Biochemist: The target is a GYD domain-containing protein from Nisaea sp., and its binding site poses a mixed problem. Greasy leucine, isoleucine, valine and proline side chains sit beside lysines and an arginine, with glycine-rich stretches where the backbone is exposed. A binder has to cover the grease without burying charge badly. Ours is a 65-residue helical minibinder. Nothing here has been measured: structures and binding effects alike are computational predictions, so whether any design really binds is unknown.
Target sequence: MGVYILRAKWGPEAFKGVLANPADRRGPVEKLMAANKLTLRDMFYSPDRRETVMICEGHYDDVTAYTMIGFATGAFQDTTIENLISTEAMTAAMVSAQKRASAYSAPNEDEIDRILLEE
Starting binder: SRREAIITRLAGQAQKYVMFGPDVEDADRIVDLLERLQDEDLSDEEFNATADEINSIFEEGEKRQ

Folding the sequences together gives this model.
Amino acid sequence: MGVYILRAKWGPEAFKGVLANPADRRGPVEKLMAANKLTLRDMFYSPDRRETVMICEGHYDDVTAYTMIGFATGAFQDTTIENLISTEAMTAAMVSAQKRASAYSAPNEDEIDRILLEE
Amino acid sequence: SRREAIITRLAGQAQKYVMFGPDVEDADRIVDLLERLQDEDLSDEEFNATADEINSIFEEGEKRQ
Repeated sequence: MGVYILRAKWGPEAFKGVLANPADRRGPVEKLMAANKLTLRDMFYSPDRRETVMICEGHYDDVTAYTMIGFATGAFQDTTIENLISTEAMTAAMVSAQKRASAYSAPNEDEIDRILLEE
Repeated sequence: SRREAIITRLAGQAQKYVMFGPDVEDADRIVDLLERLQDEDLSDEEFNATADEINSIFEEGEKRQ
């Protein structure tokens, strides 16, 4: 299970249907993602980048399949998937890195510095 | 299976419709119908009727665009 940000580029004619009947699309998108084993956390548009931005949870394989189907139907023309981690998970990674860094054995110059600083 | 192939194709077309289709209430309906297609207890007649309703919504949307 992971958290992902999807950035999906609009095509030049993406909004032709929408302009005839503008409405909030979050609801149907959230339901469709749920049917594909994904939980939609939030959804935004970036008009400056001409993108729909979706933050979701799920398995990476399911996110990948979702974007592939979107390409096949023309829903998305250029989509990126970026894995995100929580502040808690990042803190755990920092602690792990700290332990590994303290075990690092550097050339003699670094060893001397380490001894001087730790005392 | 034939049902899985049909469901996969309709789910893909639904992604385009929920984002850019001309009728948001039909978008919501399509998702409900897709969930119904997942019910393994549907008869072939019920499955086909449900899939036909989804396709009818897609076809109407294509005519509007």
Take three mutations in binder helix 1 first: Ala14 to Arg, Lys16 to Arg and Tyr17 to Leu. How does that mutant fare?

Structural biologist: It ranks far worse than the parent, so the parent stays. In the parent, binder Ala14 packs on the target's Leu32, Lys16 packs on Ala75, and Tyr17 only grazes Arg25. The model finds no reliable placement for the mutant, so its contacts can't be read. A likely problem is a long, charged arginine at 14, facing a greasy leucine, but the three mutations can't be separated.

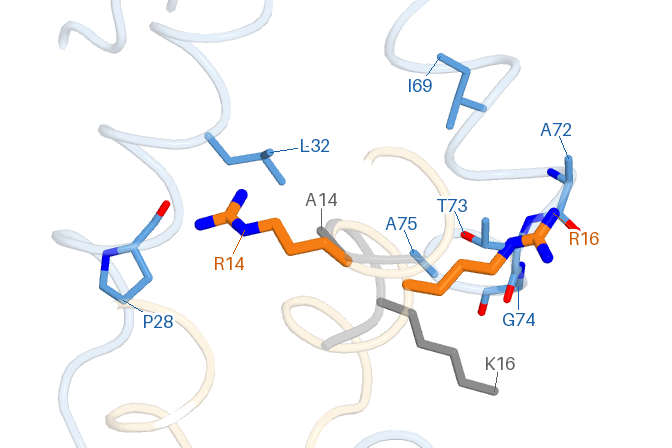
Close-up of Ala14 to Arg and Lys16 to Arg, laid onto the parent's pose, near target Leu32, Ile69, Thr73 and Ala75; old side chains are gray, new ones orange and target residues blue. Dashes in these pictures mark polar contacts in a single prediction; the text goes by what most predictions agree on, which may be fewer bonds.

Biochemist: Now the loop between helices 1 and 2. What does Asp23 to Ser do alone?

Structural biologist: It is predicted to be neutral, and the parent is kept. Asp23 has only a light touch on the target's Asn21, and Ser23 has the same. Losing the negative charge probably matters little because the residue does so little there.

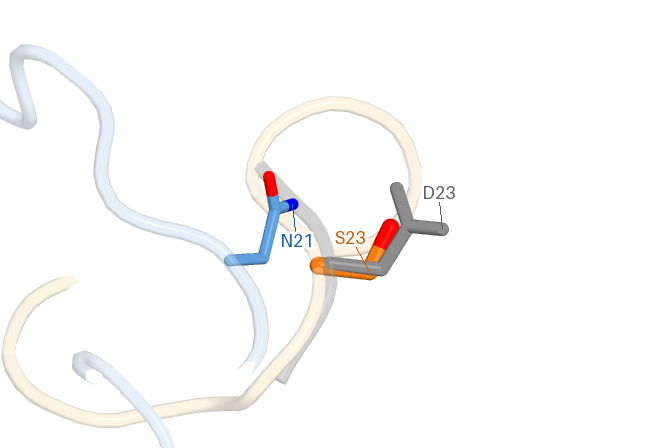
Close-up of Asp23 to Ser beside target Asn21.

Biochemist: Back at the end of helix 1, consider Val18 to Phe, Phe20 to Leu and, in the loop just after, Gly21 to Glu.

Structural biologist: Computed binding goes down by a large margin, and the parent stands. There, Val18 packs on the target's Pro28, Val29 and Leu32, while Phe20 covers Ala14, Phe15 and Ala75. Gly21 gives a backbone hydrogen bond to Arg25. The mutant has no dependable pose. The swap puts a bulkier side chain at 18 and a smaller, non-aromatic one at 20, which may suit neither pocket, though Glu21 could equally be at fault.

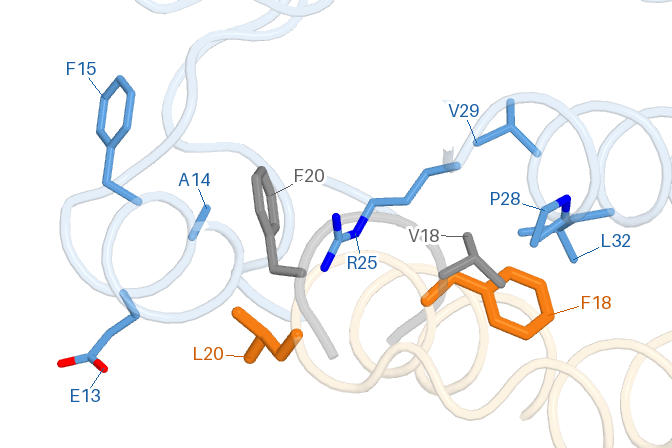
Close-up of Val18 to Phe and Phe20 to Leu near target Phe15, Pro28, Val29 and Leu32.

Biochemist: What about Gln15 to Asn in helix 1, together with Asp23 to Thr in the loop?

Structural biologist: That pair ranks worse, so neither mutation is carried forward. Gln15 is busy in the parent: it packs on the target's Leu32, Tyr66 and Ile69, and its side chain hydrogen-bonds to the backbone of Tyr66 and Gly70. Asn keeps the amide but is shorter, so it may not reach as well. The mutant's pose is too uncertain to show this, and Thr23 is not tested separately.

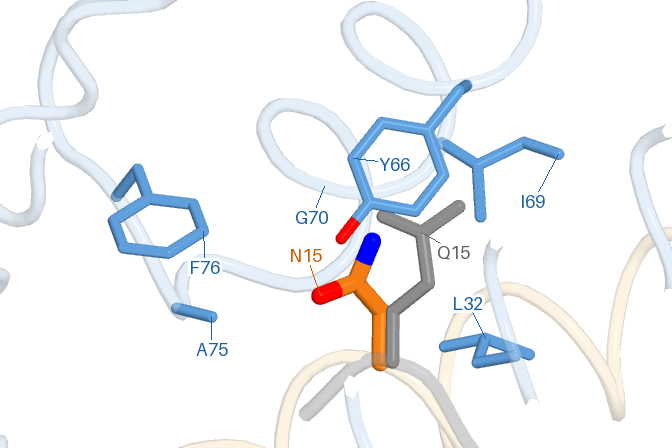
Close-up of Gln15 to Asn near target Leu32, Tyr66, Ile69 and Gly70.

Biochemist: And two leucines in helix 1, Ala14 to Leu with Phe20 to Leu?

Structural biologist: Predicted affinity is lower, and the parent remains. Ala14 sits against the target's Leu32, and Phe20 against Ala14, Phe15 and Ala75. Both new residues are greasy, so polarity isn't the issue. Size may be: Leu14 is larger than alanine, and Leu20 lacks the aromatic ring. No trustworthy pose exists to say which matters.

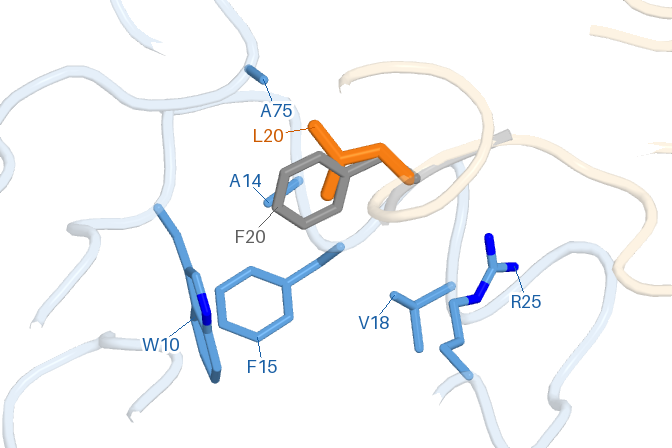
Close-up of Phe20 to Leu near target Trp10, Ala14, Phe15 and Ala75.

Biochemist: Moving to helix 2, what does Val31 to Phe do by itself?

Structural biologist: It is predicted to be deleterious, and the parent is unchanged. Val31 packs on the target's Lys31 and Leu32. This is a single mutation, so the drop belongs to it. Phenylalanine is probably too bulky for a spot that valine fills, although the mutant's own contacts can't be resolved.

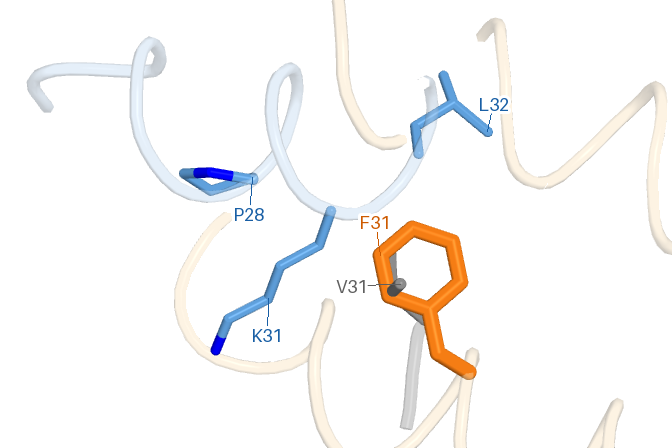
Close-up of Val31 to Phe near target Pro28, Lys31 and Leu32.

Biochemist: Next, Ala14 to Ile, Val18 to Asp and Gly21 to Glu, all around the end of helix 1.

Structural biologist: This mutant ranks far worse; the parent holds. Val18 lies on the target's Pro28, Val29 and Leu32, a greasy surface where a charged aspartate is a poor match. That is the simplest inference, but Ile14 and Glu21 change too, and the interface isn't confidently modelled.

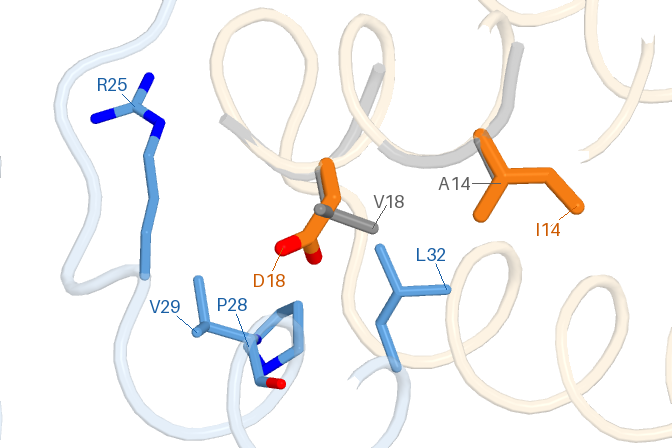
Close-up of Ala14 to Ile and Val18 to Asp near target Pro28, Val29 and Leu32.

Biochemist: Then a gentler-looking set in helix 1: Gln15 to Asn, Val18 to Ile and Phe20 to Met.

Structural biologist: Gentle on paper, yet computed binding falls steeply, and the parent is retained. The mutant gives up Gln15, with its side-chain hydrogen bonds to the backbone of Tyr66 and Gly70, and the ring of Phe20 over the target's Phe15. Losing reach at 15 and aromaticity at 20 could both hurt. With no firm pose, their shares stay unknown.

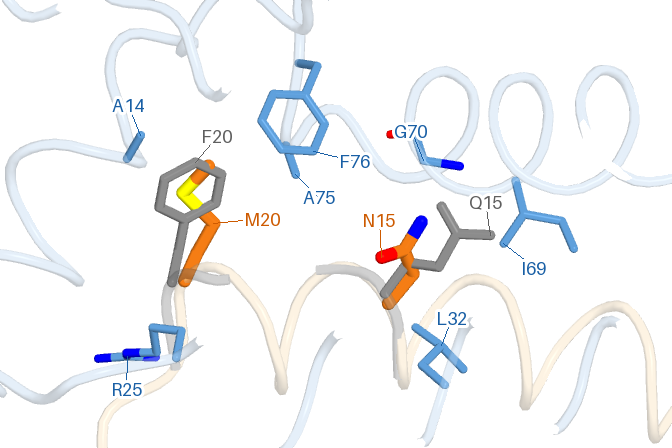
Close-up of Gln15 to Asn and Phe20 to Met near target Ala14, Leu32, Ile69 and Gly70.

Biochemist: Position 20 again, this time Phe20 to Trp, paired with Arg64 to Gln in helix 3.

Structural biologist: Computed binding goes up, and this mutant becomes the new parent. Trp20 keeps Phe20's packing on the target's Ala14, Phe15 and Ala75, adds Trp10, and makes a side-chain hydrogen bond to the backbone of Ala75. A larger aromatic surface plausibly explains the gain. Residue 64 has no steady target contact before or after, though its mutation isn't tested alone.

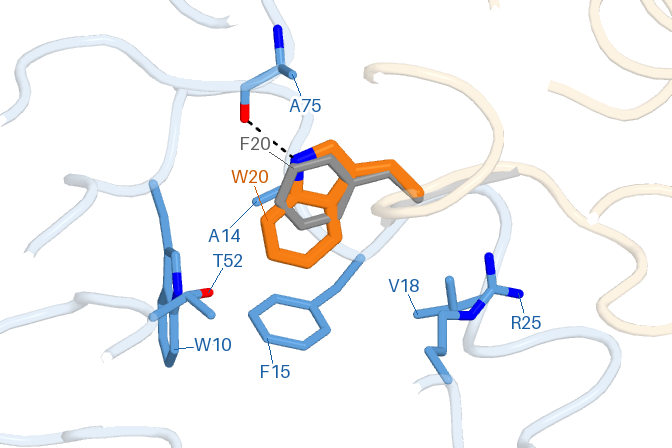
Close-up of Phe20 to Trp near target Trp10, Ala14, Phe15 and Ala75.

Biochemist: On that parent, try Gln13 to Arg in helix 1 with Val24 to Ile and Asp28 to Val in helix 2.

Structural biologist: It ranks worse, so the Trp20 design remains the parent. Asp28 had packed against the target's Lys31 and formed a salt bridge with it; Val28 packs on Pro28 instead. Losing a negative charge beside a lysine is a reasonable suspect, even though binder Glu35 now pairs with Lys31. Ile24 trades Pro28 for Arg25, Arg13 still only brushes Thr73, and Gly12 loses its backbone hydrogen bond to Thr73. The blame can't be divided.

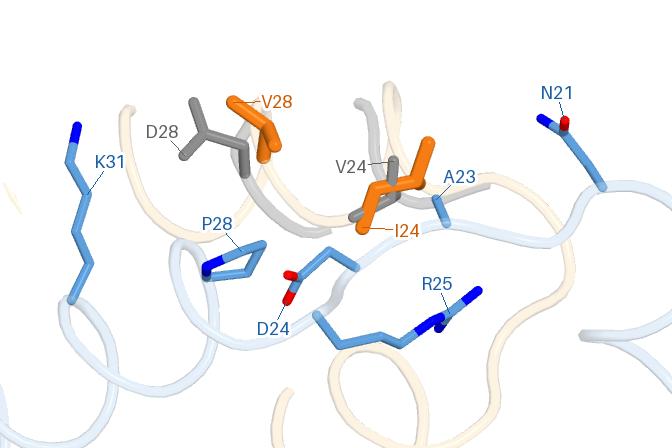
Close-up of Val24 to Ile and Asp28 to Val near target Ala23, Arg25, Pro28 and Lys31.

Biochemist: Ala11 to Thr, in helix 1, is a single mutation. What happens?

Structural biologist: It is predicted to be beneficial and is carried forward as the parent. Ala11 has no steady contact, whereas Thr11 packs on the target's Ile69. Binder Thr8 also packs on Ile69 now. Some contacts go, including backbone hydrogen bonds from Tyr17 and Val18 to Arg25. The added side chain probably helps by covering more of Ile69.

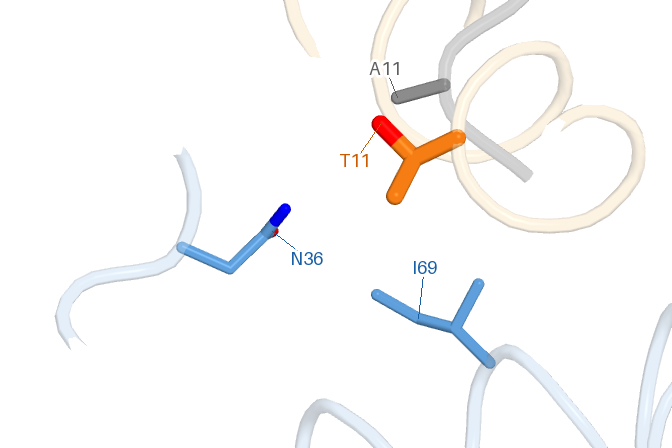
Close-up of Ala11 to Thr near target Asn36 and Ile69.

Biochemist: With Thr11 in place, what do Ala14 to Asn, Gln15 to Lys and Lys16 to Met do together?

Structural biologist: They send the ranking far down, and the parent stays. Ala14 and Gln15 both pack on the target's Leu32, and Gln15 still hydrogen-bonds through its side chain to the backbone of Tyr66 and Gly70. Polar Asn14 and charged Lys15 look like poor partners for that leucine. Met16 replaces a lysine that packs on Ala75. The pose isn't reliable enough to apportion the loss.

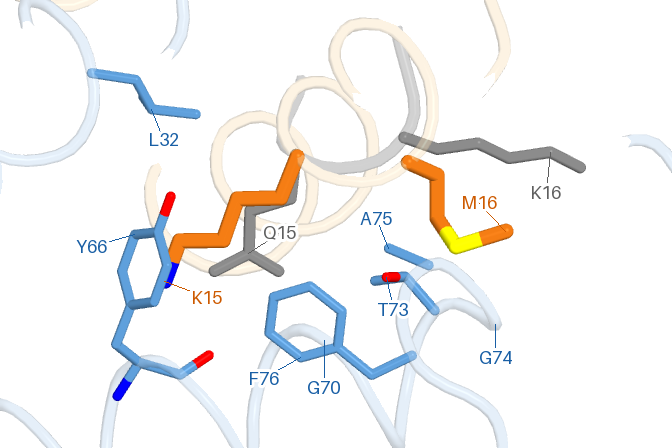
Close-up of Gln15 to Lys and Lys16 to Met, laid onto the parent's pose, near target Leu32, Tyr66, Gly70 and Ala75.

Biochemist: Val18 to Ser alone, still in helix 1?

Structural biologist: Predicted affinity is lower, so Val18 stays in the parent. Ser18 still packs on the target's Pro28 and Val29 but lets go of Leu32. Serine is smaller and more polar, which fits a weaker grip on grease. A new salt bridge between binder Lys16 and the target's Glu13 doesn't make up for it in the ranking.

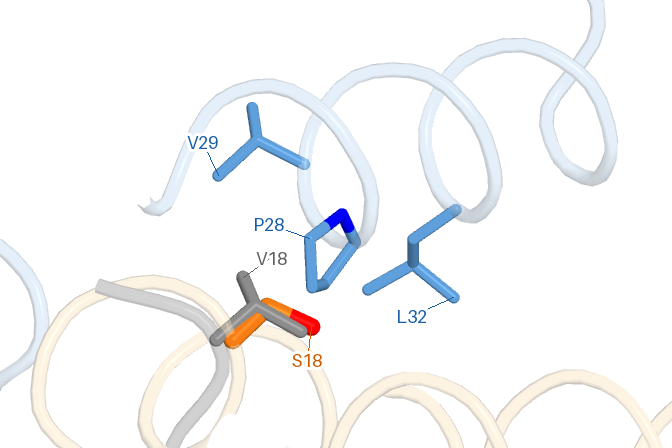
Close-up of Val18 to Ser near target Pro28, Val29 and Leu32.

Biochemist: The same Val18 to Ser, now with Glu40 to Pro in the loop after helix 2?

Structural biologist: This one also ranks worse, and the parent is unchanged. Ser18 again keeps Pro28 and Val29 and misses Leu32. Residue 40 has no steady contact either way, so the lost packing at 18 is the likelier cause, as in the single mutant.

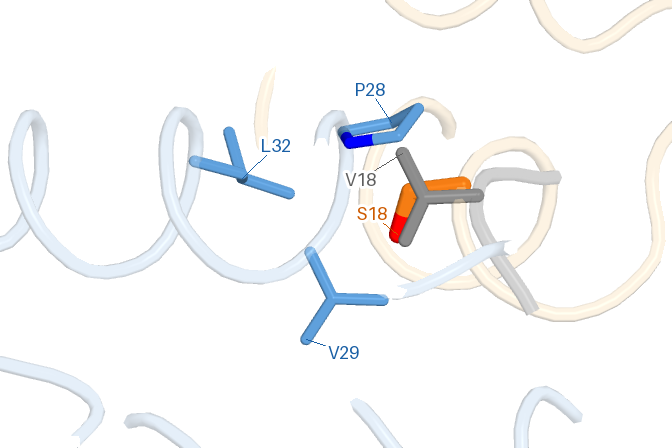
Close-up of Val18 to Ser, in the mutant with Glu40 to Pro, near target Pro28, Val29 and Leu32.

Biochemist: Next come Gln15 to Ile in helix 1, Asp23 to Ser in the loop and Val24 to Thr in helix 2.

Structural biologist: The trio ranks better and becomes the parent. Ile15 gives up glutamine's hydrogen bonds but packs on the target's Leu32, Tyr66, Ile69, Gly70, Ala75 and Phe76. A greasy side chain on a mostly greasy patch is a sensible explanation. Thr24 keeps Ala23 and Pro28 and adds Arg25, and Ser23 still only touches Asn21. Asp28 loses its salt bridge with Lys31, yet the mutant improves overall. Ile15 has the largest contact change, but it isn't isolated.

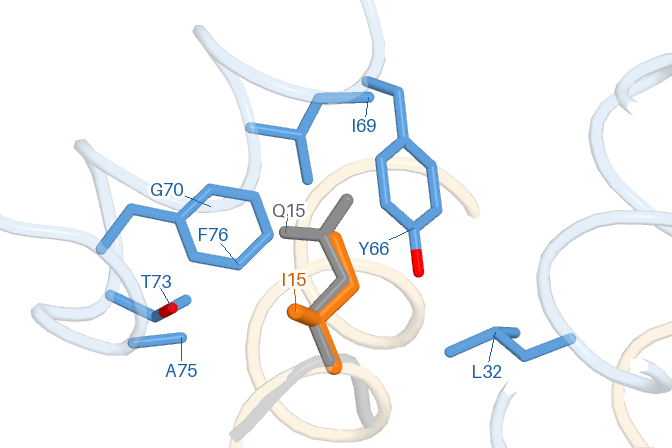
Close-up of Gln15 to Ile near target Leu32, Tyr66, Ile69 and Phe76.

Biochemist: From there, Trp20 to Tyr, with Thr24 to Ser and Asp28 to Glu in helix 2?

Structural biologist: Computed binding goes down, and the parent keeps Trp20, Thr24 and Asp28. Tyr20 packs on the target's Ala14 and Ala75 and hydrogen-bonds to the backbone of Ala75, but it loses Trp10 and Phe15. Ser24 only skims residues that Thr24 packed on. Both new side chains are smaller, which may cost coverage. Glu28 packs on Pro28, and nothing marks it as the culprit.

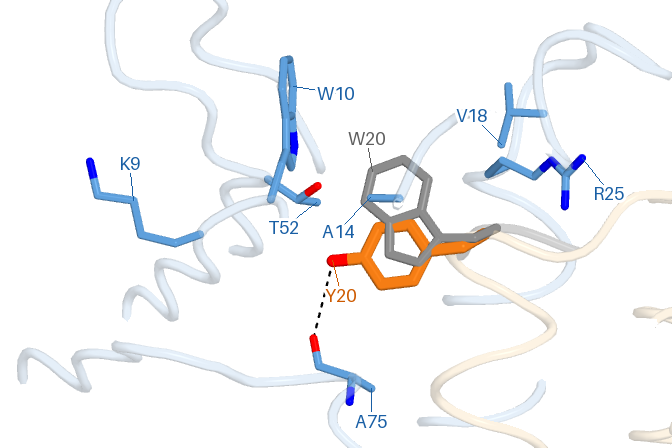
Close-up of Trp20 to Tyr near target Trp10, Ala14, Val18 and Ala75.

Biochemist: Val18 to Ser returns, combined with Asp28 to Glu and Gln38 to Met, both in helix 2.

Structural biologist: This time the mutant ranks better and becomes the parent. Ser18 loses Leu32 once more, so its contacts don't explain the gain. Glu28 packs on the target's Pro28 and Lys31, where Asp28 barely reached them; a longer acid near a lysine is a plausible help. Met38 lightly touches Ala35 and Asn36. Which mutation drives the result is unresolved, and Ser18 may simply be tolerated here.

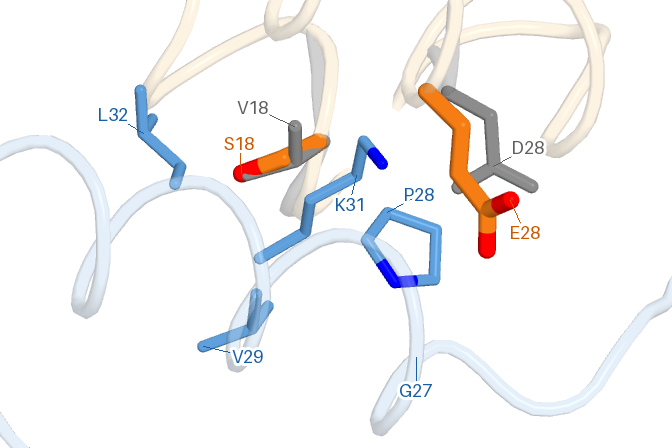
Close-up of Val18 to Ser and Asp28 to Glu near target Pro28, Val29, Lys31 and Leu32.

Biochemist: What about Ile15 to Leu alone?

Structural biologist: It ranks worse, so Ile15 stays. Leu15 keeps the target's Leu32, Tyr66 and Phe76 but drops Ile69, Gly70 and Ala75. The two side chains are equally greasy, so shape is the likely difference.

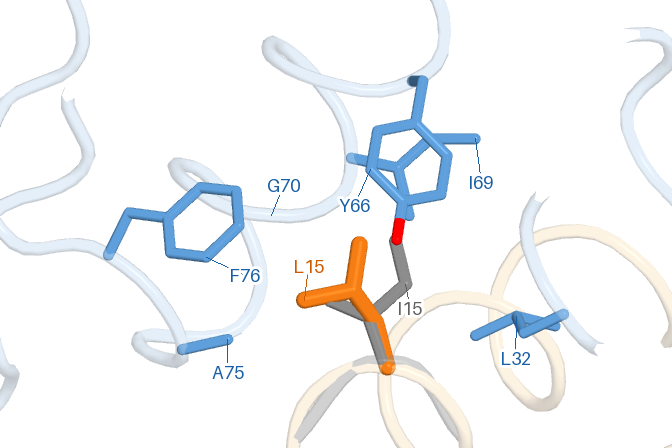
Close-up of Ile15 to Leu near target Leu32, Tyr66, Ile69 and Phe76.

Biochemist: Which design stands at the end, and how does it compare with the start?

Structural biologist: The best is the parent with Thr11, Ile15, Ser18, Trp20, Ser23, Thr24, Glu28, Met38 and Gln64. It ranks far better than the starting design, and its interface is modelled with confidence.
Final binder: SRREAIITRLTGQAIKYSMWGPSTEDAERIVDLLERLMDEDLSDEEFNATADEINSIFEEGEKQQ

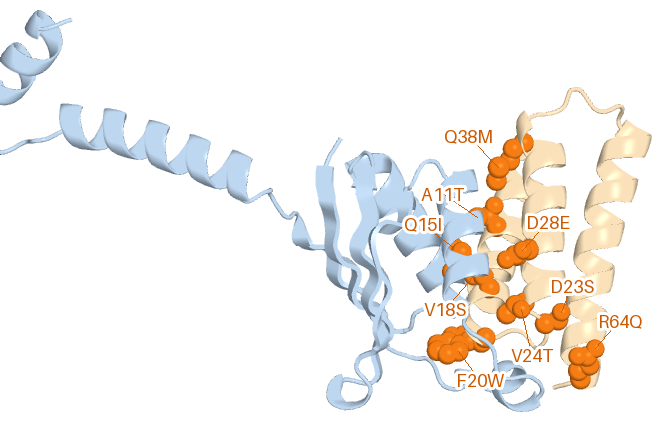
The whole final complex, with the target pale blue, the binder pale orange and the side chains that differ from the start as orange spheres.

Biochemist: So what does this target want from a binder?

Structural biologist: The predictions favor a greasy, well-shaped helix 1. Position 15 wants isoleucine over the patch from Leu32 to Phe76: leucine alone ranks worse, and asparagine and lysine appear only in losing sets. Position 20 wants a broad aromatic, with tryptophan best so far; leucine, methionine and tyrosine all sit in mutants that lose, though never alone. Threonine at 11 helps by itself, against Ile69.

Biochemist: And where is there less room?

Structural biologist: Keep alanine at 14, since arginine, leucine, isoleucine and asparagine all come in losing sets, and valine at 31, where phenylalanine alone is worse. Glycine at 21 looks worth keeping too, as both sets with glutamate there fall far. Position 18 is less settled: serine alone is worse, yet it sits in the best design, while phenylalanine, aspartate and isoleucine appear only in sets that fall far.

Biochemist: What about charge?

Structural biologist: Favor an acid at 28, near the target's Lys31; glutamate is in the best design, and valine is in a losing set. Binder Asp32 also forms a salt bridge with that lysine. Avoid placing charge against Leu32, and treat every lesson drawn from combined mutations as provisional.